The target was a DUF6894 domain-containing protein from the Rhizobium/Agrobacterium group.

Target sequence: MQTYFLHLNFLREYVVDTDGVELPDLEAAKIEARETIRELAAEYIKMGKPLTLWSIRICDADDRLLAEVASAEALHEVIAPVFNGPRGPDSHV

Starting nanobody, numbered sequentially along the chain: EVQLVESGGGVVQPGRSLRLSCAASGFTFSDKSMHWVRQAPGKGLEWIGNINTKGNTKYNPSLKSLVTISRDDSTNTLYLQMNSLRAEDTAIYYCARGNRYASQEDFGIFIDSWGKGTLVTVSS

Structure prediction before any mutation:
């Protein structure tokens, strides 16, 4: 177990994770970051608000950047088919 | 049931100091980051700052020199110290429970429980 700091990189604000999270390794931290992006996206969708989260930056306790998880990549597999595919014949709006 | 009860508000003269308290119950206080937010009459909500579970603080840059947030996990109490109060500090002051994130721009996304507020009036 190691403490990872998952900072939220919004277009207008860098929101620091001041507590961190205990996770077994960096791969678990990347999974946690993807889940966090999806959870935040769901909240912004519910509110009808634009999501301006660019990425999550994963740092260690010494503030060293270990990885960066892009919101586009984390969301692509769940949303992209409706944006990047053809519009269906039943889609009116 | 989560309860957050602010106290210590009232009428104070400009230039004076005031300490607000927030009594927390219904959850493990030491596991939660906590926030102060205020609302001046006729204005929107203004984030003051937060304190995480380790006691580290982050403040709204425009208020940083005027306020100090602290917590006492043994008494489940959050504090806001305000110094050199001015008429523009007149507001309802809210205690709020958050997660490990503290956003100034979208603070409401990261807050899941609110107190009822305590009124501070700075009057000459």
């Amino acid at each position: 177990m190691q403490t990872y700091f998952l900072h939220l990189n919004f277009l207008r604000e860098y929101v620091v994770d001041t507590d961190g999270v205990e996770l077994p390794d960096l791969e678990a931290a990347k999974i946690e970051a993807r889940e966090t992006i999806r959870e935040l996206a769901a909240e912004y969708i519910k509110m009808g608000k634009p999501l301006t989260l660019w990425s999550i930056r994963i740092c260690d306790a010494d503030d060293r950047l270990l990885a960066e998880v892009a919101s586009a990549e984390a969301l692509h597999e769940v949303i992209a088919p409706v944006f990047n595919g053809p519009r269906g014949p039943d889609s009116h709006v | 049931e989560v309860q957050l009860v602010e106290s210590g508000g009232g009428v104070v003269q400009p230039g004076r100091s005031l300490r607000l308290s927030c009594a927390a119950s219904g959850f493990t206080f030491s596991d939660k980051s906590m926030h102060w937010v205020r609302q001046a009459p006729g204005k929107g909500l203004e984030w003051i700052g937060n304190i995480n579970t380790k006691g580290n603080t982050k403040y709204n840059p425009s208020l940083k020199s005027l306020v100090t947030i602290s917590r006492d996990d043994s008494t489940n109490t959050l504090y806001l110290q305000m110094n050199s109060l001015r008429a523009e500090d007149t507001a309802i002051y809210y205690c709020a429970r958050g997660n490990r994130y503290a956003s100034q721009e979208d603070f409401g996304i990261f807050i899941d429980s609110w107190g009822k507020g305590t009124l501070v009036t700075v009057s000459s």

Every structure here was predicted, and every effect on binding was a computed judgment of that modelled interface, not a measurement.

## Mutant 1

The first replacements in the binder were K58M, R100N and S103N. K58, in CDR2, had only grazed target Y14. In CDR3, R100 had rested against target D17 and D19, forming a salt bridge with D17, while S103 had hydrogen-bonded to target E13 and touched V15.

Computed binding fell sharply, and the starting design remained the baseline. The mutant could not be placed reliably on the target. Removing a positive charge beside two aspartates was a plausible cause, although the three replacements could not be separated.

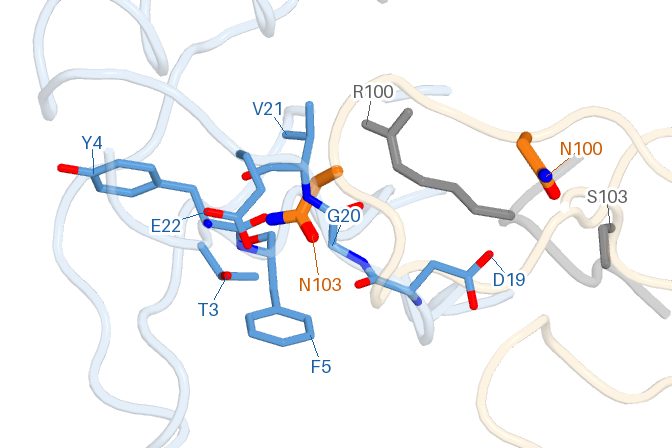
S103N and R100N are overlaid on the earlier pose near target D19, G20, V21 and E22, with old side chains gray, new ones orange and target residues blue. Each close-up shows one of several predicted models, with close polar atoms joined by dashes; the description keeps to bonds found in a majority of the models.

## Mutant 2

N52G removed a CDR2 side chain that had hydrogen-bonded to target T18 and D19. G108L added one at a CDR3 position with no consistent partner.

The pair came out ahead in the prediction and became the baseline. Neither G52 nor L108 held a steady contact with the target, so the contacts did not explain the gain. Adding or removing glycine changes the shapes a loop can adopt, which may have mattered here.

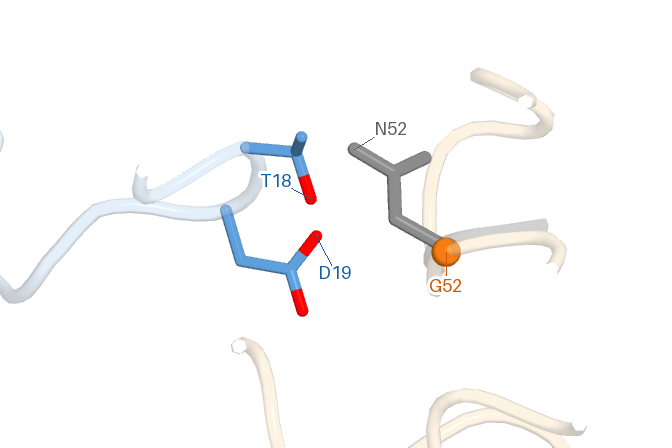
N52G is shown beside target T18 and D19.

## Mutant 3

T53Y, R100L and F110M altered both polar and nonpolar contacts. Binder T53 had hydrogen-bonded to target D19, R100 had paired with target D17, and F110 had nestled against target L8, F10 and L40.

The result was a large predicted loss, with no dependable bound arrangement. Leucine could not replace arginine's charge, and methionine lacked phenylalanine's flat ring. Either change, or the added bulk at position 53, could have been responsible.

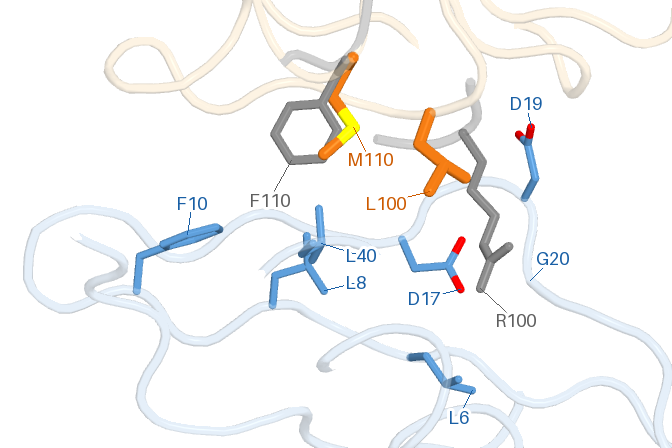
R100L and F110M are superimposed on the earlier pose, with target L8, F10, D17, D19 and L40.

## Mutant 4

This mutant combined N56K, R100H and S103Y. In the baseline, N56 and S103 had made hydrogen bonds to target T18 and E13, respectively, and R100 had supplied the salt bridge to target D17.

The modelled interaction became much weaker, and the binder's position was uncertain. Histidine is shorter than arginine and mostly uncharged at neutral pH, so it was probably a poor substitute, though the other replacements may also have hurt.

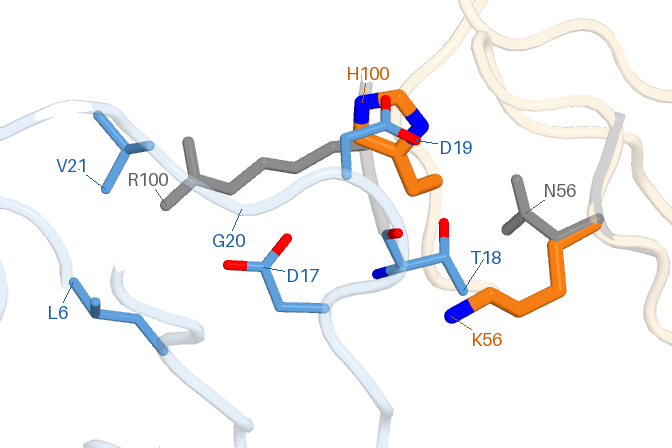
R100H and N56K are laid over the earlier pose near target D17, T18 and D19.

## Mutant 5

Y101F, S103I and I109L all lay in CDR3. Y101 had hydrogen-bonded to the backbone of target L6 while lying against L8, V15 and D17. S103 had bonded to target E13, and I109 had touched E43, Y44 and M47 on the target's helix.

The mutant finished far behind in the prediction. F101 kept the ring contacts and added target T36, I103 met target F10, and L109 retained target Y44 and M47. Both hydroxyl hydrogen bonds were gone, as was binder E105's backbone bond to target E13. These losses probably outweighed new contacts elsewhere, including a salt bridge from E105 to target R12.

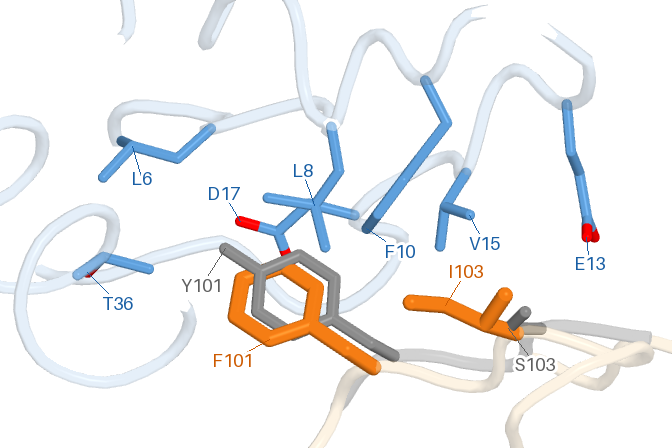
Y101F and S103I appear among target L6, L8, F10, E13, V15, D17 and T36.

## Mutant 6

Q104V and I109V introduced two valines. Q104 had used its backbone to hydrogen-bond to target E13, and I109 had leaned on target E43, Y44 and M47.

Computed binding was essentially unchanged, so mutant 2 stayed the baseline. V104 preserved the backbone bond, which needed no particular side-chain group. The smaller V109 gave up target E43 but kept Y44 and M47, apparently enough at this site.

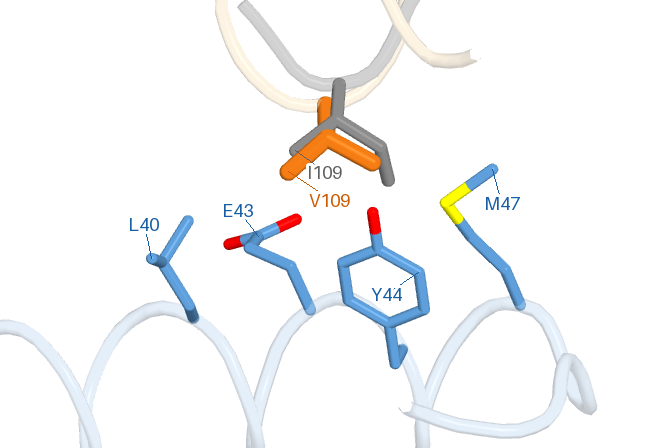
I109V is shown against target L40, E43, Y44 and M47.

## Mutant 7

Q104E and E105I changed neighboring CDR3 residues, each of which had made a backbone hydrogen bond to target E13.

The prediction put this mutant about level with the baseline, and it was not adopted. Both backbone bonds survived, I105 lay against target R12 and E13, and binder R100 picked up target V21. Side-chain identity seemed to matter little for this pair.

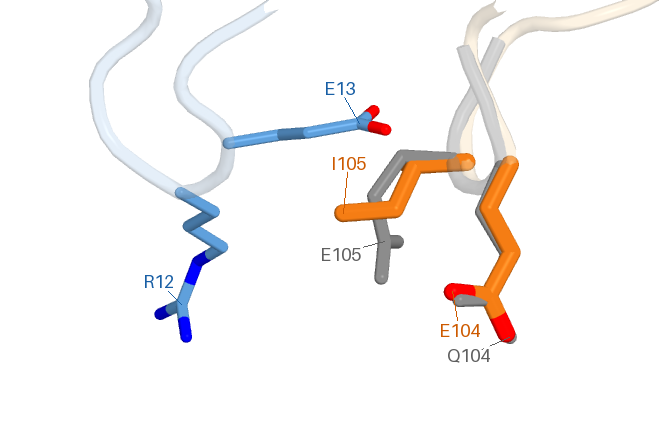
E105I and Q104E are drawn with target R12 and E13.

## Mutant 8

G52N restored the original asparagine, alongside Q104N and E105I. G52 had lacked a regular partner, whereas Q104 and E105 had held target E13 through their backbones.

Computed binding went down. N52 regained hydrogen bonds to target T18 and D19, but both backbone bonds to E13 disappeared, although I105 still touched that residue. Because mutant 7 had tolerated E105I, suspicion fell on the other two replacements or on the combination.

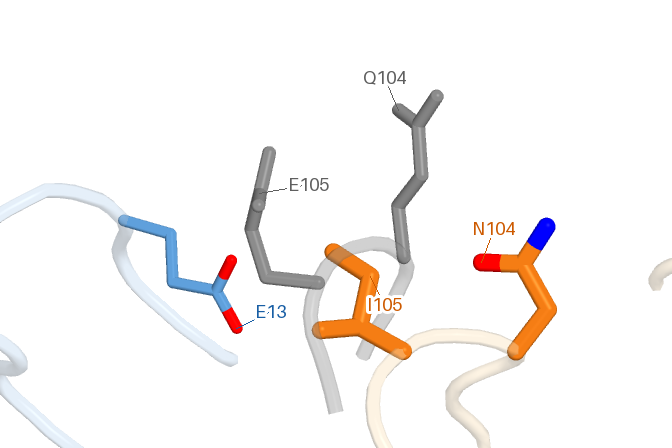
E105I and Q104N are shown next to target E13.

## Mutant 9

S33E, G52L and Y101N reached into all three CDRs. S33 had brushed target D19, G52 had made no lasting contact, and Y101 had joined a hydrogen bond to target L6 with packing against L8, V15 and D17.

This set was computed to be strongly unfavorable and gave no trustworthy pose. Asparagine probably could not fill the space left by tyrosine, and a glutamate near target D19 may have added repulsion.

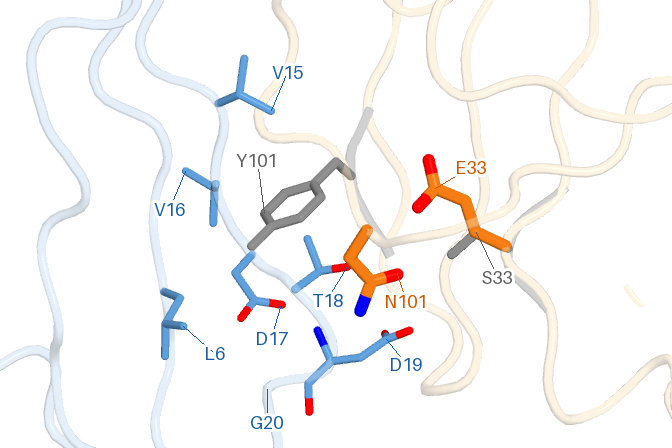
Y101N and S33E are mapped onto the earlier pose near target L6, V15, D17 and D19.

## Mutant 10

K58S and S103R changed two partners of target E13. K58 had formed a salt bridge with it, and S103 a hydrogen bond.

The modelled interaction got weaker. S58 lost touch with the target, while R103 made its own salt bridge to target E13, hydrogen-bonded to Y44 and contacted F10 and V15. However, binder Q104 and E105 lost their backbone bonds, and E105's negative charge sat near target E13. The long arginine may have gained its contacts at its neighbors' expense.

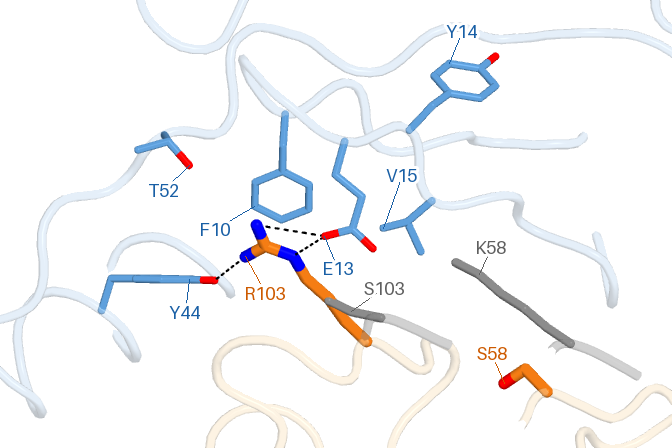
S103R and K58S appear with target F10, E13, Y14, V15 and Y44.

## Mutant 11

T53H and R100N both faced the target's acidic loop, where binder T53 had hydrogen-bonded to D19 and binder R100 had paired with D17.

A steep predicted loss followed, and no convincing complex emerged. As in mutants 1, 3 and 4, this pointed to a need for R100, although the arginine had never been replaced alone.

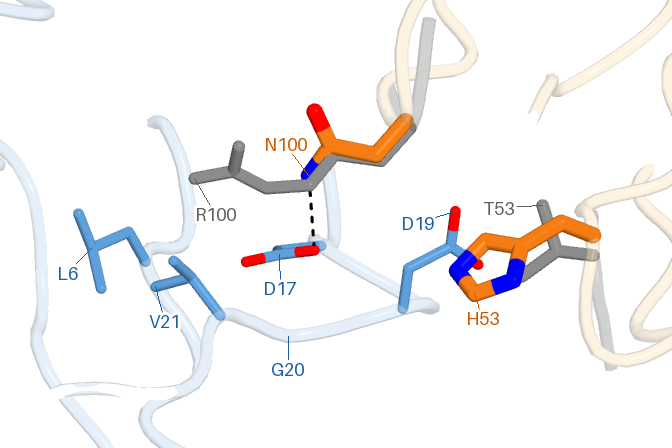
R100N and T53H are shown with target L6, D17, D19, G20 and V21.

## Mutant 12

Q104K and D106V made CDR3 more positive. Q104 had formed a backbone bond to target E13, while D106 had hydrogen-bonded to target Y44 and made a salt bridge with K49.

Predicted binding hardly moved, leaving mutant 2 as the baseline. K104 only skimmed target E13, V106 met target F10, and binder I109 added target F10 and L40. New nonpolar packing may have offset the lost polar contacts.

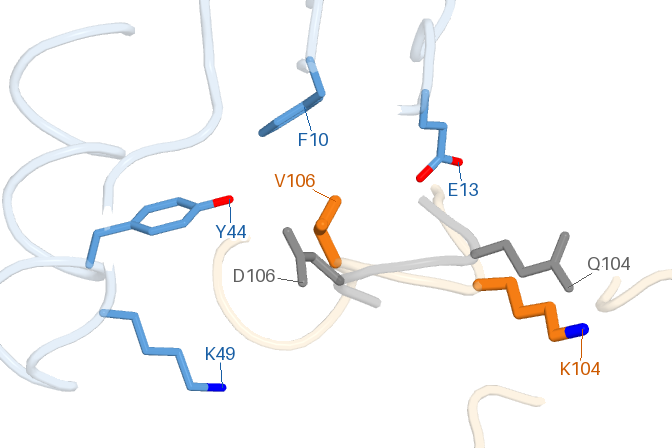
D106V and Q104K are drawn beside target F10, E13, Y44 and K49.

## Mutant 13

N99L was combined with Q104V and I109V. N99, in CDR3, had no stable target contact. Q104 had bonded to target E13, and I109 had rested on target E43, Y44 and M47.

Computed binding went up, and all three replacements entered the baseline. L99 and V109 both reached target L40, with V109 keeping Y44 and M47. Binder K54 and K58 formed new salt bridges to target E22 and D19, respectively, while several bonds to target E13 were lost. The two valines alone had been neutral in mutant 6, so N99L made the difference in this setting, probably by extending the hydrophobic contact with the helix.

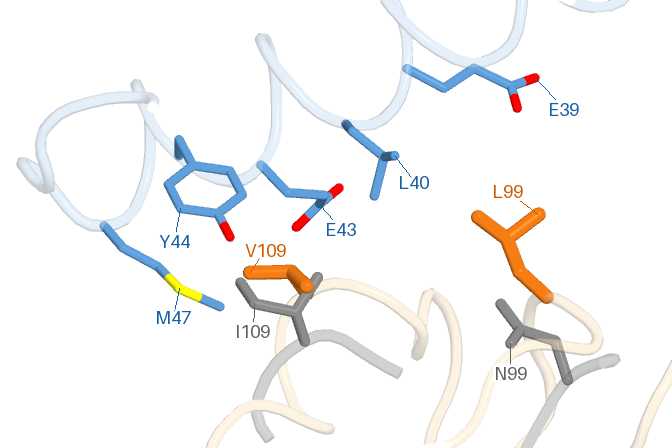
I109V and N99L are shown along target E39, L40, E43, Y44 and M47.

## Mutant 14

N56G and I111M changed residues at the fringe of the interface. N56 had only brushed target D19, and I111 target E43.

The modelled interaction weakened greatly. G56 had no steady partner, M111 remained marginal, and binder R100 stopped packing against target D19. These modest contact changes did not account for so large an effect.

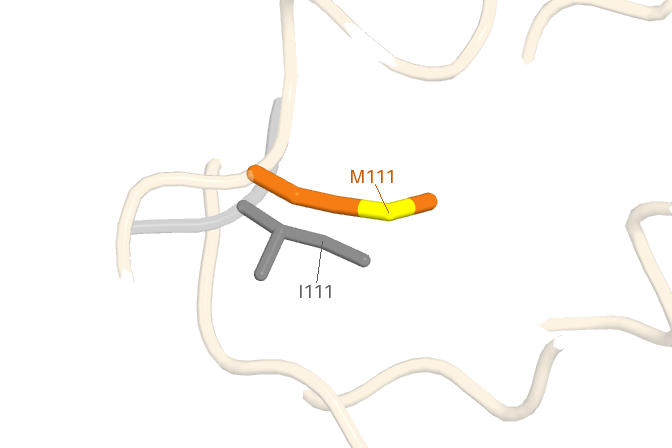
I111M is shown with no target residue close enough to draw.

## Mutant 15

G52N and V109I returned two positions to their starting residues. G52 had been in faint contact with target D19, and V109 had sat against target L40, Y44 and M47.

The prediction was roughly a tie, and mutant 13 remained the baseline. N52 hydrogen-bonded to target D19 and I109 added target F10, while binder R100 lost its packing on target D17. The gains and losses may have cancelled.

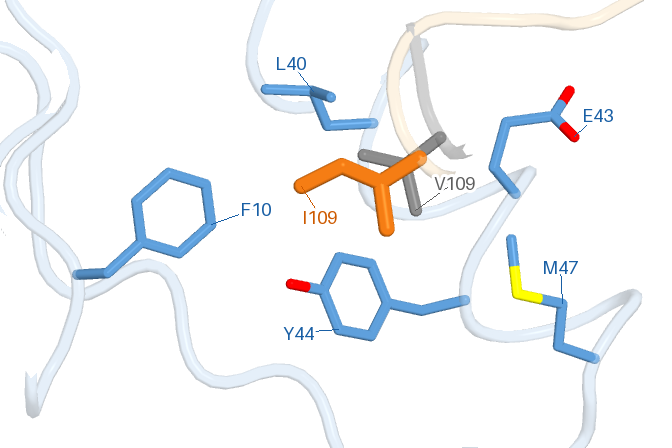
V109I appears among target F10, L40, E43, Y44 and M47.

## Mutant 16

N56R and A102F enlarged two side chains. N56 had lightly touched target D19, and A102 target V15.

Computed binding dropped steeply. Neither larger residue achieved more than a glancing contact. Binder D106 regained its salt bridge to target K49, but R100 lost packing against target D17 and D19, and E105 approached the like-charged target E13. The extra bulk may have shifted CDR3 out of its preferred position.

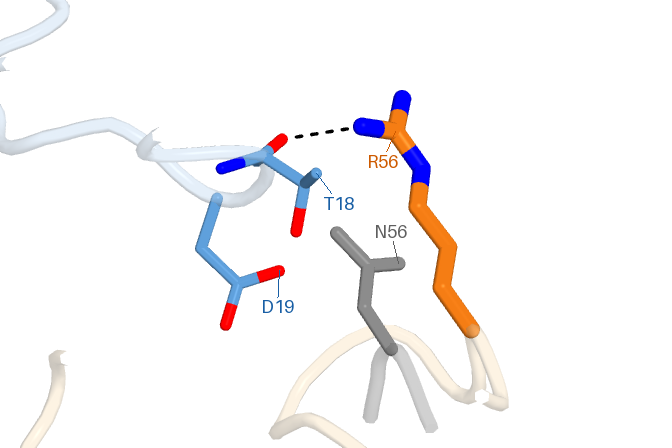
N56R is drawn near target T18 and D19.

## Mutant 17

R100Y and V109W introduced large aromatic rings. R100 had formed the salt bridge to target D17, and V109 had contacted target L40, Y44 and M47.

The pair was computed to be highly unfavorable, with no reliable placement of the binder. Loss of the arginine's charge was again a likely cause, though tryptophan may also have crowded the target's helix.

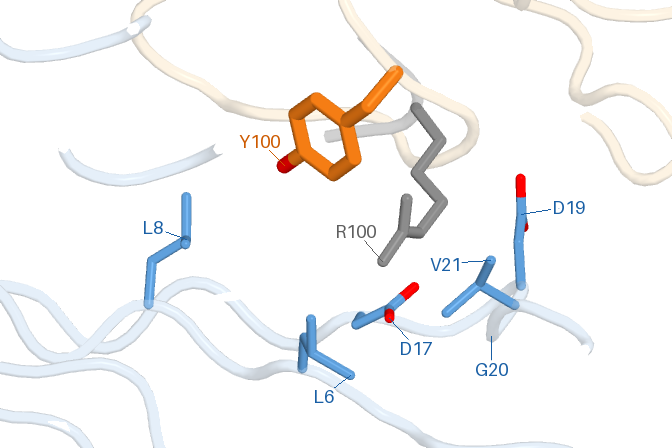
R100Y is overlaid on the earlier pose beside target L6, L8, D17 and D19.

## Mutant 18

S33A changed a CDR1 residue with no consistent target contact. V109K put a charge where valine had touched target L40, Y44 and M47.

The modelled interaction got stronger, and this mutant became the baseline. A33 still had no steady partner, but K109 lay against target F10 and Y44 and formed a salt bridge with E13. Binder K54 also gained a hydrogen bond to the backbone of target D19. Lysine's hydrocarbon stem and charged tip plausibly suited aromatic rings beside a glutamate, although a contribution from S33A could not be excluded.

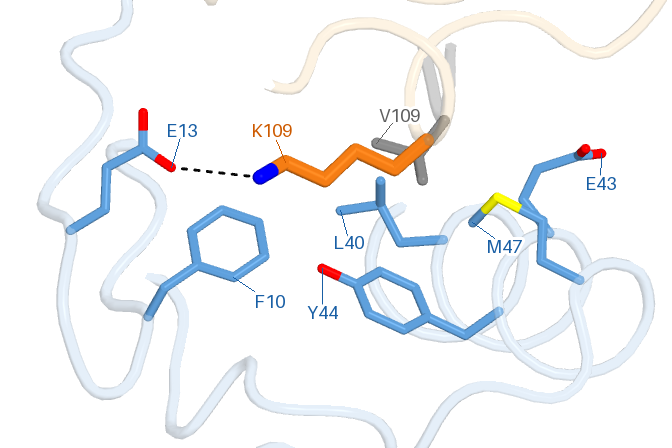
V109K is shown with target F10, E13, L40, E43, Y44 and M47.

## Mutant 19

K54R, S103Y and K109F came together. K54 had engaged target E22 and the backbone of D19. S103 had hydrogen-bonded to target E13, and K109 had paired with that same glutamate while touching target F10 and Y44.

The mutant fell far behind in the prediction and was not kept. R54 preserved the lysine's contacts, but Y103 merely rested against target E13, and F109 lay on target Y44, M47 and K49. Losing both polar links to E13 was the likeliest explanation.

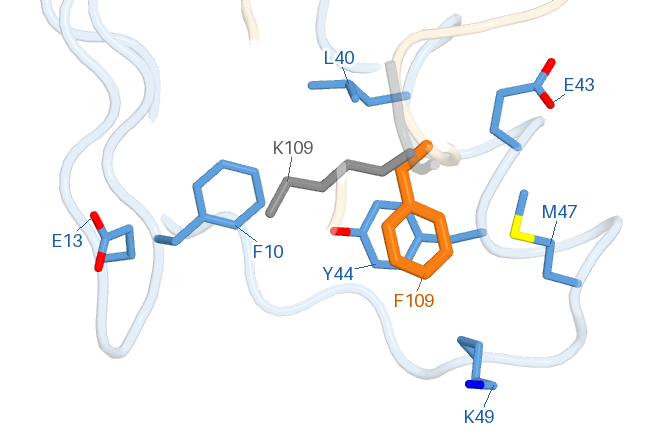
K109F appears alongside target F10, E13, Y44, M47 and K49.

## The resulting design

Mutant 18 was the best design overall, with predicted binding far above that of the start. It carried S33A, N52G, N99L, Q104V, G108L and I109K.

Final sequence: EVQLVESGGGVVQPGRSLRLSCAASGFTFSDKAMHWVRQAPGKGLEWIGNIGTKGNTKYNPSLKSLVTISRDDSTNTLYLQMNSLRAEDTAIYYCARGLRYASVEDFLKFIDSWGKGTLVTVSS

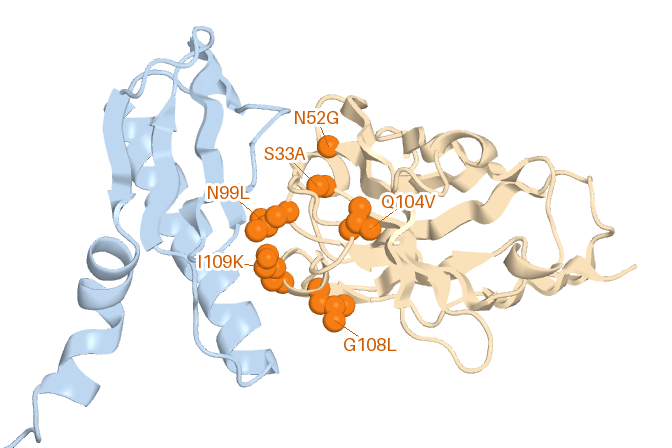
The whole final complex is shown with the target pale blue, the binder pale orange and side chains that differ from the start as orange spheres.

The predictions favored a binder that met the target's acidic residues with positive charges and covered the hydrophobic surface beside them. CDR3 carried most of the interface. Arginine at 100 paired with target D17, and tyrosine at 101 offered both a ring for packing and a hydroxyl for the backbone of target L6. Leucine at 99 and phenylalanine at 110 together covered target L8, V15 and L40. A small serine at 103 and a lysine at 109 engaged target E13, while CDR2 lysines 54 and 58 reached target E22 and D19.

Binder positions 104 to 106 tolerated several replacements without a predicted gain. By contrast, every mutant that replaced R100, Y101 or S103 came out behind, though always with other replacements present. The predictions therefore favored keeping those three residues, being cautious with N56, and avoiding large aromatic side chains at 102, 103 and 109.